Student: The target is an inclusion body protein from Sphingobacterium: MTKFLMPITPILRLGFRQVKSDRMTPTNVALRQNIDKAVIGTYPNFELDYSKIEISSGSFIGGGATGISASLGLLSINWDVTLNTLYQSKADDQVIILLYQPTANEFMTAPTPPMRADGAIDITIPDHLLGAKGHVWIFFADRKGSKVSGSTYLGEVDLL

The starting nanobody, numbered sequentially along its chain, is: EVQLLESGGGEVQPGGSLRLSCAASGFTFSTNSMSWYRQAPGKQREWVSVINRRGDTFYAESVKGRFTISRDNAKNTLYLQMSSLRAEDTAVYYCAKPDYTSWDSSNDYWGQGTLVTVKP

Predicted structure:
Amino acid sequence: MTKFLMPITPILRLGFRQVKSDRMTPTNVALRQNIDKAVIGTYPNFELDYSKIEISSGSFIGGGATGISASLGLLSINWDVTLNTLYQSKADDQVIILLYQPTANEFMTAPTPPMRADGAIDITIPDHLLGAKGHVWIFFADRKGSKVSGSTYLGEVDLL
Amino acid sequence: EVQLLESGGGEVQPGGSLRLSCAASGFTFSTNSMSWYRQAPGKQREWVSVINRRGDTFYAESVKGRFTISRDNAKNTLYLQMSSLRAEDTAVYYCAKPDYTSWDSSNDYWGQGTLVTVKP
Repeated sequence: MTKFLMPITPILRLGFRQVKSDRMTPTNVALRQNIDKAVIGTYPNFELDYSKIEISSGSFIGGGATGISASLGLLSINWDVTLNTLYQSKADDQVIILLYQPTANEFMTAPTPPMRADGAIDITIPDHLLGAKGHVWIFFADRKGSKVSGSTYLGEVDLL
Repeated sequence: EVQLLESGGGEVQPGGSLRLSCAASGFTFSTNSMSWYRQAPGKQREWVSVINRRGDTFYAESVKGRFTISRDNAKNTLYLQMSSLRAEDTAVYYCAKPDYTSWDSSNDYWGQGTLVTVKP
């Protein structure tokens, strides 16, 4: 678990910012929660269940119905753009997307997050990541990064 | 390459109307979100409006109900219809296309801007 979470520390600082802990950093909160939920098997044969990994925790509204596909070297992701006044969601909220390709042991995220209002994104998959499976997570944050949604695991995709 | 060319700016009285256009080329216009931003003298550039590939429209609170964003995918053109203009709307208006296609870096593409002046 630590080898998986340490490379994405900046994302975890945002994604776990809302979790109040007087004695733990956001990264340590993320580590503890994911050990309890996403590590499977018994000593010494532990594995990660990627579908149970959470890269954020919070009360902000997410993207509703989400879709993911990969084709022709593009990763395509779509989400619901509906705003909810009770949660004060806005068109310019950040959409945080994480790709992990286990064969290459490589993480990818966009340096500039798309806006919630965009509703979809097509991202070029680097050539060296093609031909293998990838795992994708999504979560939402307000423009200032003070509120975050929980993360959604979008599943495993063949990076074609 | 990607080109964005704004037009339609000018001087107008308070309460007046203007229509801005942005001619786009060098990319598949219909699959991209398109945005308007503005920058008043001495201020940071601010987001005004966005229209996504599905045609959903969103506005900054300061312009909601007065401005209308639209697109014509056949002409590769983005529009901003501005009405009930106020002195605080005086700014250079920019058409923008985000670039999220690279994991290495992201640079939005911007036009040169068109000046809108609302005389007090």

Tutor: Every structure and binding outcome here comes from prediction rather than measurement.

Student: Say we engineer R53->E, Y100->K and D104->M into the binder. R53 rests against target A120 and forms a salt bridge with D122, Y100 lies on target P114 and I121, and D104 grazes target P111. Gain, loss, or no real change?

Tutor: A large predicted loss, with no reliable binding pose. Glutamate at 53 would face the like charge of target D122, a plausible cause, though the three replacements cannot be separated. The starting design remains our reference, the best so far.

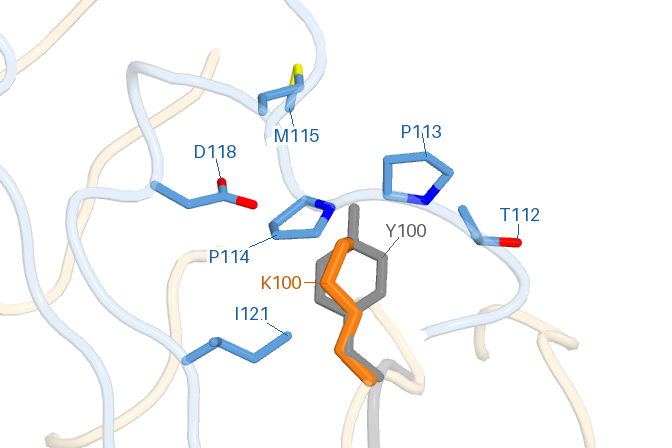
Y100->K is shown near target P114 and I121, with the old side chain gray, the new one orange and target residues blue. These views use one predicted model apiece and draw its polar contacts as dashes; the discussion ignores those that don't recur across predictions.

Student: Is S33->H with R54->A a favourable change? Binder S33, in CDR1, sits against target D118 and hydrogen-bonds to it. Binder R54, in CDR2, bonds to the backbone of target W79 and G119.

Tutor: No, it is predicted to be unfavourable, and the binder's placement becomes uncertain. Histidine may crowd D118, while alanine cannot make arginine's hydrogen bonds. Either could matter.

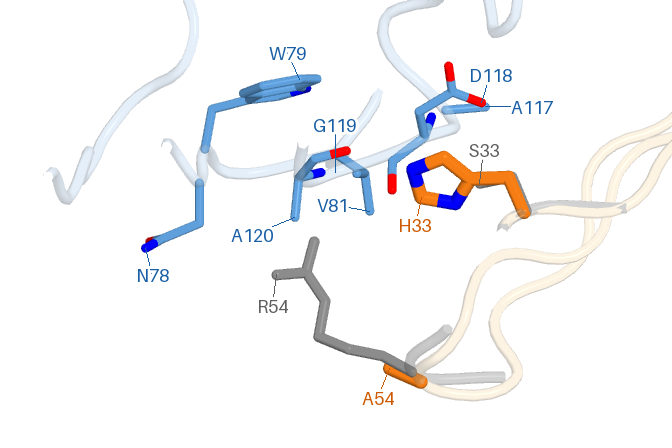
S33->H and R54->A are overlaid on the reference pose near target W79, D118 and G119.

Student: Is the variant with S33->R, D56->V and D104->F a stronger binder? The old residues meet target D118, V81 and, faintly, P111, respectively.

Tutor: No, it is predicted to be far weaker, and no trustworthy pose emerges. Arginine might seem a natural partner for target D118, but it may not fit where serine does. The other two replacements could also contribute.

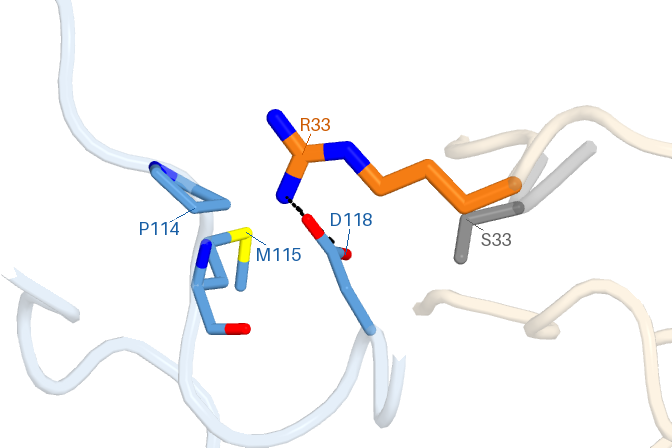
S33->R is shown with target P114, M115 and D118.

Student: Say we make S33->N alone, changing only that partner of target D118. Gain, loss, or no real change?

Tutor: A large computed loss, again without a dependable pose. Here the effect belongs to position 33. Asparagine can donate hydrogen bonds too, so polarity seems insufficient: the site probably needs serine's small size and short reach.

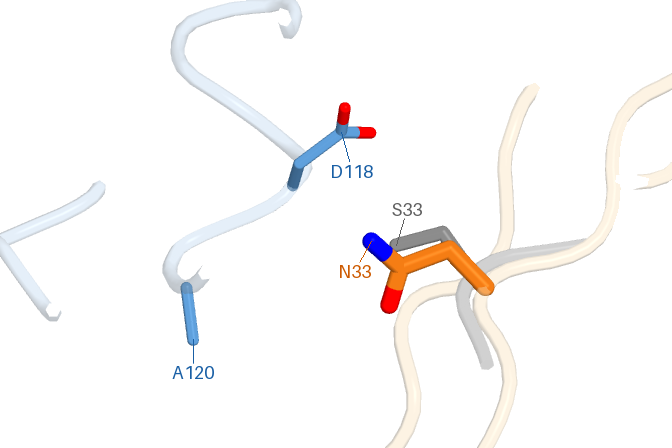
S33->N is shown beside target D118 and A120.

Student: Would S35->T with R53->P be favourable? Binder S35 only brushes target M115, while R53 meets target A120 and D122.

Tutor: No, the prediction is strongly unfavourable and leaves the pose unresolved. Proline cannot form the salt bridge and may distort CDR2, although threonine's share is unknown.

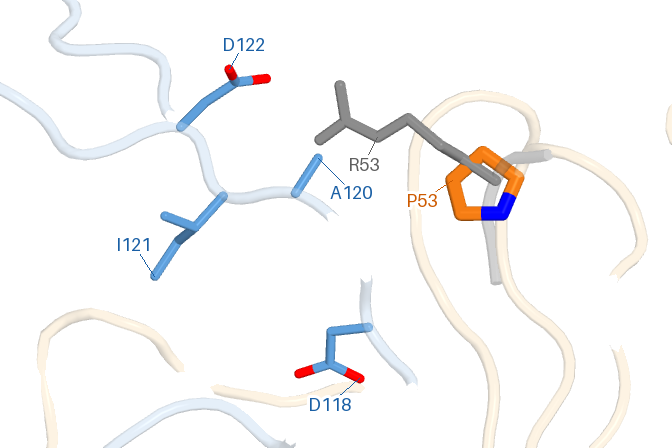
R53->P is overlaid on the reference pose near target A120 and D122.

Student: Does the variant with R54->N and T101->S bind more strongly? Binder R54 bonds to the backbone of target W79 and G119, and T101, in CDR3, bonds through its own backbone to target T124.

Tutor: Yes, it is predicted to be stronger, and it becomes the reference. N54 makes no persistent target contact, so arginine's bonds appear dispensable. S101 keeps the bonds to T124, as one would expect when the backbone supplies them. These contacts do not explain the gain, and neither replacement can take sole credit.

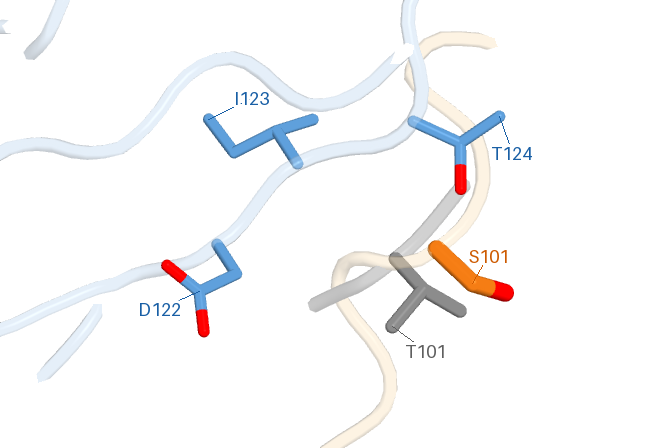
T101->S is shown alongside target D122, I123 and T124.

Student: Say we add N52->F, F58->S and S101->D. Binder N52 bonds to the backbone of target A117 and touches D118. F58 lies against target V81, L83, A91 and A117, and S101 pairs with target T124. Gain, loss, or no real change?

Tutor: A large predicted loss, with no convincing pose. Phenylalanine at 52 cannot make a side-chain hydrogen bond, and serine at 58 is too small and polar to cover that hydrophobic patch well. Aspartate also brings charge near an acidic stretch of the target. Any of these may contribute.

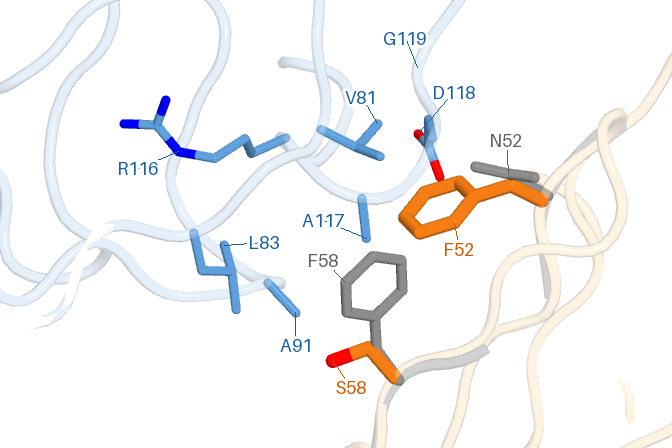
N52->F and F58->S are overlaid on the reference pose near target V81, L83, A91, A117 and D118.

Student: Are R53->E, F58->Y and Y100->L favourable together? In the reference, R53 pairs with target D122, F58 covers that hydrophobic patch, and Y100 touches target P113, P114 and I121.

Tutor: No, they are computed to be very unfavourable, and the binder cannot be placed reliably. Charge reversal opposite D122 is again a suspect. Still, tyrosine adds a hydroxyl to a nonpolar contact and leucine gives up a ring suited to lying on prolines, so the cause stays open.

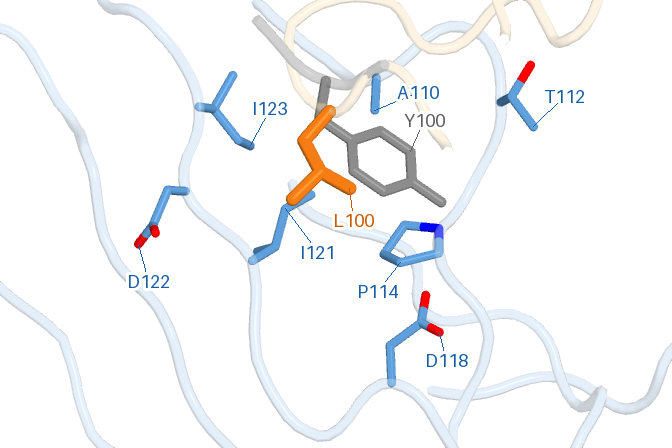
Y100->L is overlaid on the reference pose near target P114 and I121.

Student: Is the variant with N52->S and S101->R a stronger binder? N52 meets target A117 and D118, and S101 has its backbone bonds to target T124.

Tutor: No, it is expected to bind far more weakly, and its pose is uncertain. Serine may be too short to reach the A117 backbone, or a bulky arginine may disturb the pairing with T124.

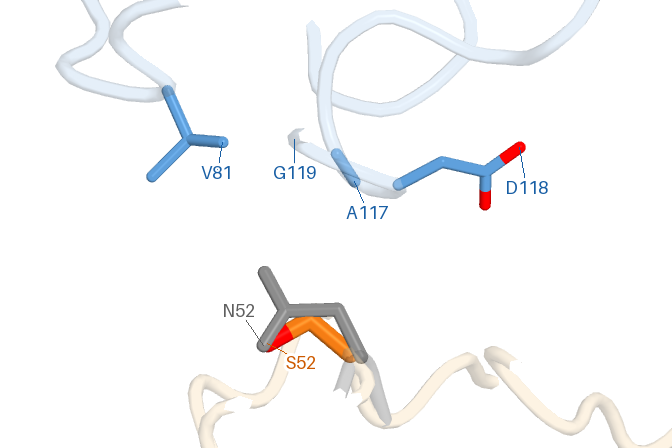
N52->S is overlaid on the reference pose near target A117 and D118.

Student: Say we introduce P98->K in CDR3, where the proline has no lasting target contact. Gain, loss, or no real change?

Tutor: A predicted gain, so K98 joins the reference. It lies along target T112, P113 and P114, and binder Y100 picks up a contact with target A110. Lysine's long side chain probably reaches a loop that proline could not, and removing proline may also let CDR3 settle differently. No salt bridge appears.

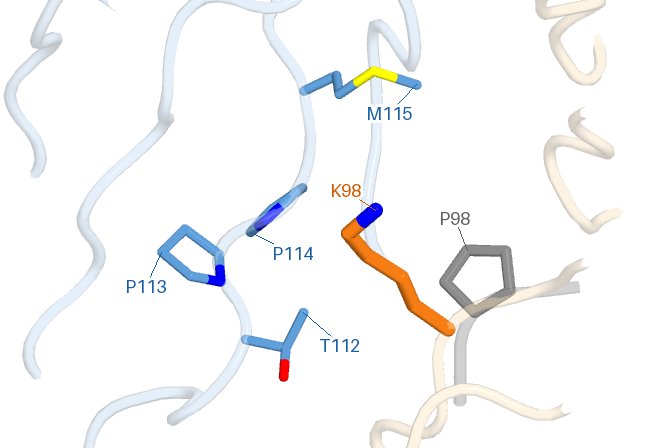
P98->K is shown with target T112, P113, P114 and M115.

Student: Is S33->W favourable, replacing the serine that bonds to target D118?

Tutor: No, it is predicted to be highly unfavourable, with no credible pose. The indole ring probably cannot fit in the space that serine occupies beside D118.

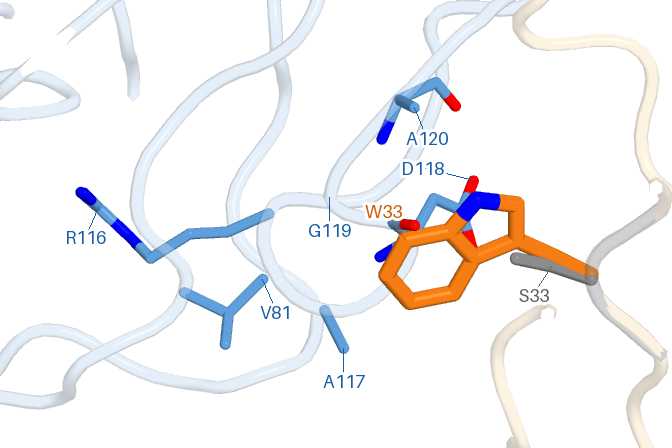
S33->W is overlaid on the reference pose near target A117, D118 and G119.

Student: Do S33->L and S105->T make a stronger binder? S33 has its bond to target D118, while S105 just skims target P111.

Tutor: No, a far weaker one in the prediction. L33 touches target M115, A117 and D118 but offers no hydrogen bond, and T105 has no stable contact. Elsewhere, binder V50 loses target M115, K98 loses target T112, and Y100 loses target A110. Leucine may be wedging the surfaces apart, which would fit the losses with every other larger residue tried at 33.

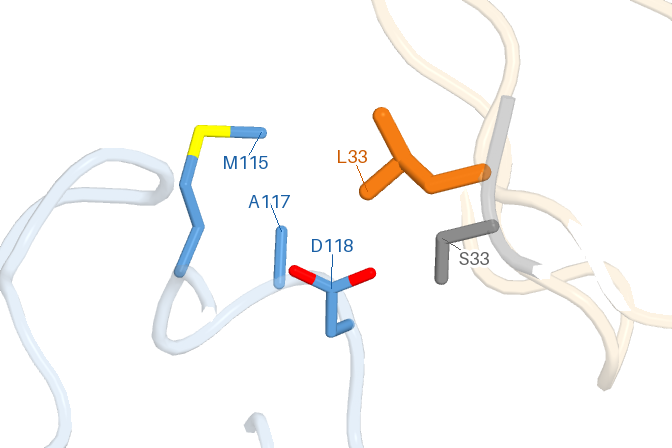
S33->L is shown with target M115, A117 and D118.

Student: Say we engineer Y100->L, W103->V and S106->V. Binder Y100 touches target A110, P114, I121 and I123. W103 contacts target L75, I97, L99, M108, T109, I123 and P126, and bonds to the T124 backbone. Binder S106 meets target P111 and T112, bonding to the latter's backbone. Gain, loss, or no real change?

Tutor: A large modelled loss. On the target, L100 retains only I121, V103 only M108 and P126, and V106 only P111. The hydrogen bonds from 103 and 106 are gone. Small aliphatic residues apparently cannot cover what the aromatic rings did. Tryptophan is a likely major part of the loss, but it is not changed alone.

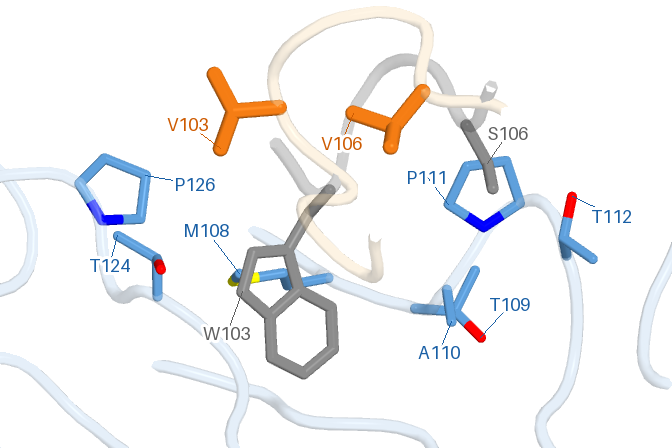
W103->V and S106->V are shown with target M108, P111, T112, T124 and P126.

Student: Is the combination of D104->E, S105->K and D108->T favourable? Binder D104 and S105 graze target P111, and binder D108 hardly reaches target T112.

Tutor: Yes, it is predicted to be favourable, and all three enter the reference. E104 and K105 still only brush P111, and T108 has no consistent target contact, so the contacts leave the gain unexplained. A less negative CDR3 or a shift in loop shape is possible.

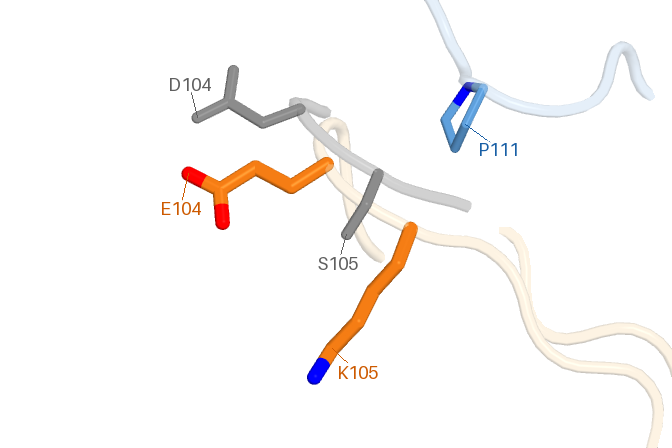
D104->E and S105->K are shown near target P111.

Student: Is the variant with S35->Y and Y100->R a stronger binder? S35 scarcely meets target M115, and Y100 rests on target P114 and I121.

Tutor: No, it is predicted to bind about as well, so the reference stands. Y35 contacts target M115 and D118 and hydrogen-bonds to D118. R100 keeps P114 and I121 and bonds to the target's T112 backbone. Arginine's long chain may stand in for the ring, or the two replacements may offset each other. Extra contacts need not bring a gain.

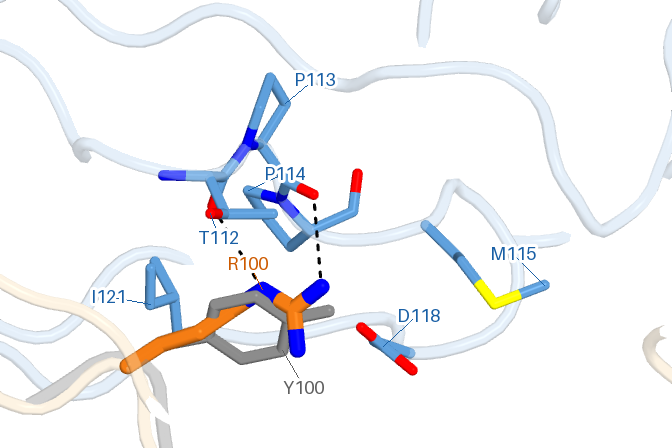
Y100->R is shown with target T112, P114 and I121.

Student: Which design is best overall?

Tutor: The one carrying R54->N, P98->K, T101->S, D104->E, S105->K and D108->T: EVQLLESGGGEVQPGGSLRLSCAASGFTFSTNSMSWYRQAPGKQREWVSVINRNGDTFYAESVKGRFTISRDNAKNTLYLQMSSLRAEDTAVYYCAKKDYSSWEKSNTYWGQGTLVTVKP

It is predicted to be far better than the start, with moderate confidence in its interface. The contacts K98 first made are not evident in this final model, so their role is uncertain.

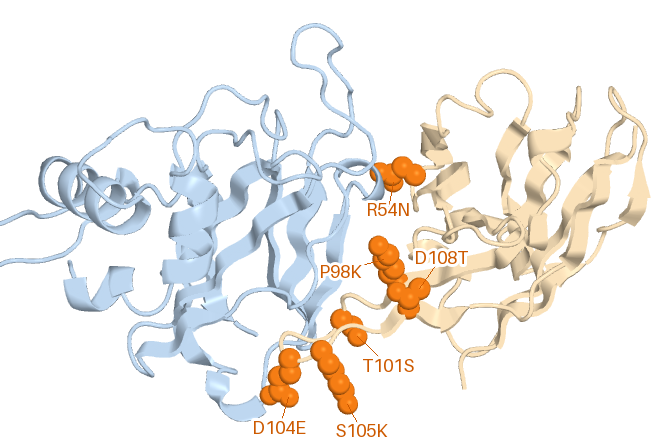
The final complex shows the target in pale blue and the binder in pale orange, with side chains that differ from the start as orange spheres.

Student: What does this target want from a binder?

Tutor: The predictions favour small, polar S33 against target D118, the preference best supported by single replacements. They also favour keeping binder N52 bonded to the target's A117 backbone, positive R53 opposite target D122, aromatic F58 on the patch around target V81 and L83, and bulky W103 among target L99, M108 and I123, though that evidence comes from combined replacements. Binder position 100 seems to need a large side chain across target P114 and I121, and 101 suits a small one, with its backbone paired to target T124.

The predicted gains come mostly from the margins, with lysine at binder 98 and grouped changes involving 54, 104, 105 and 108. The predictions argue against enlarging 33, reversing or removing the charge at 53, and shrinking the rings at 58 and 103.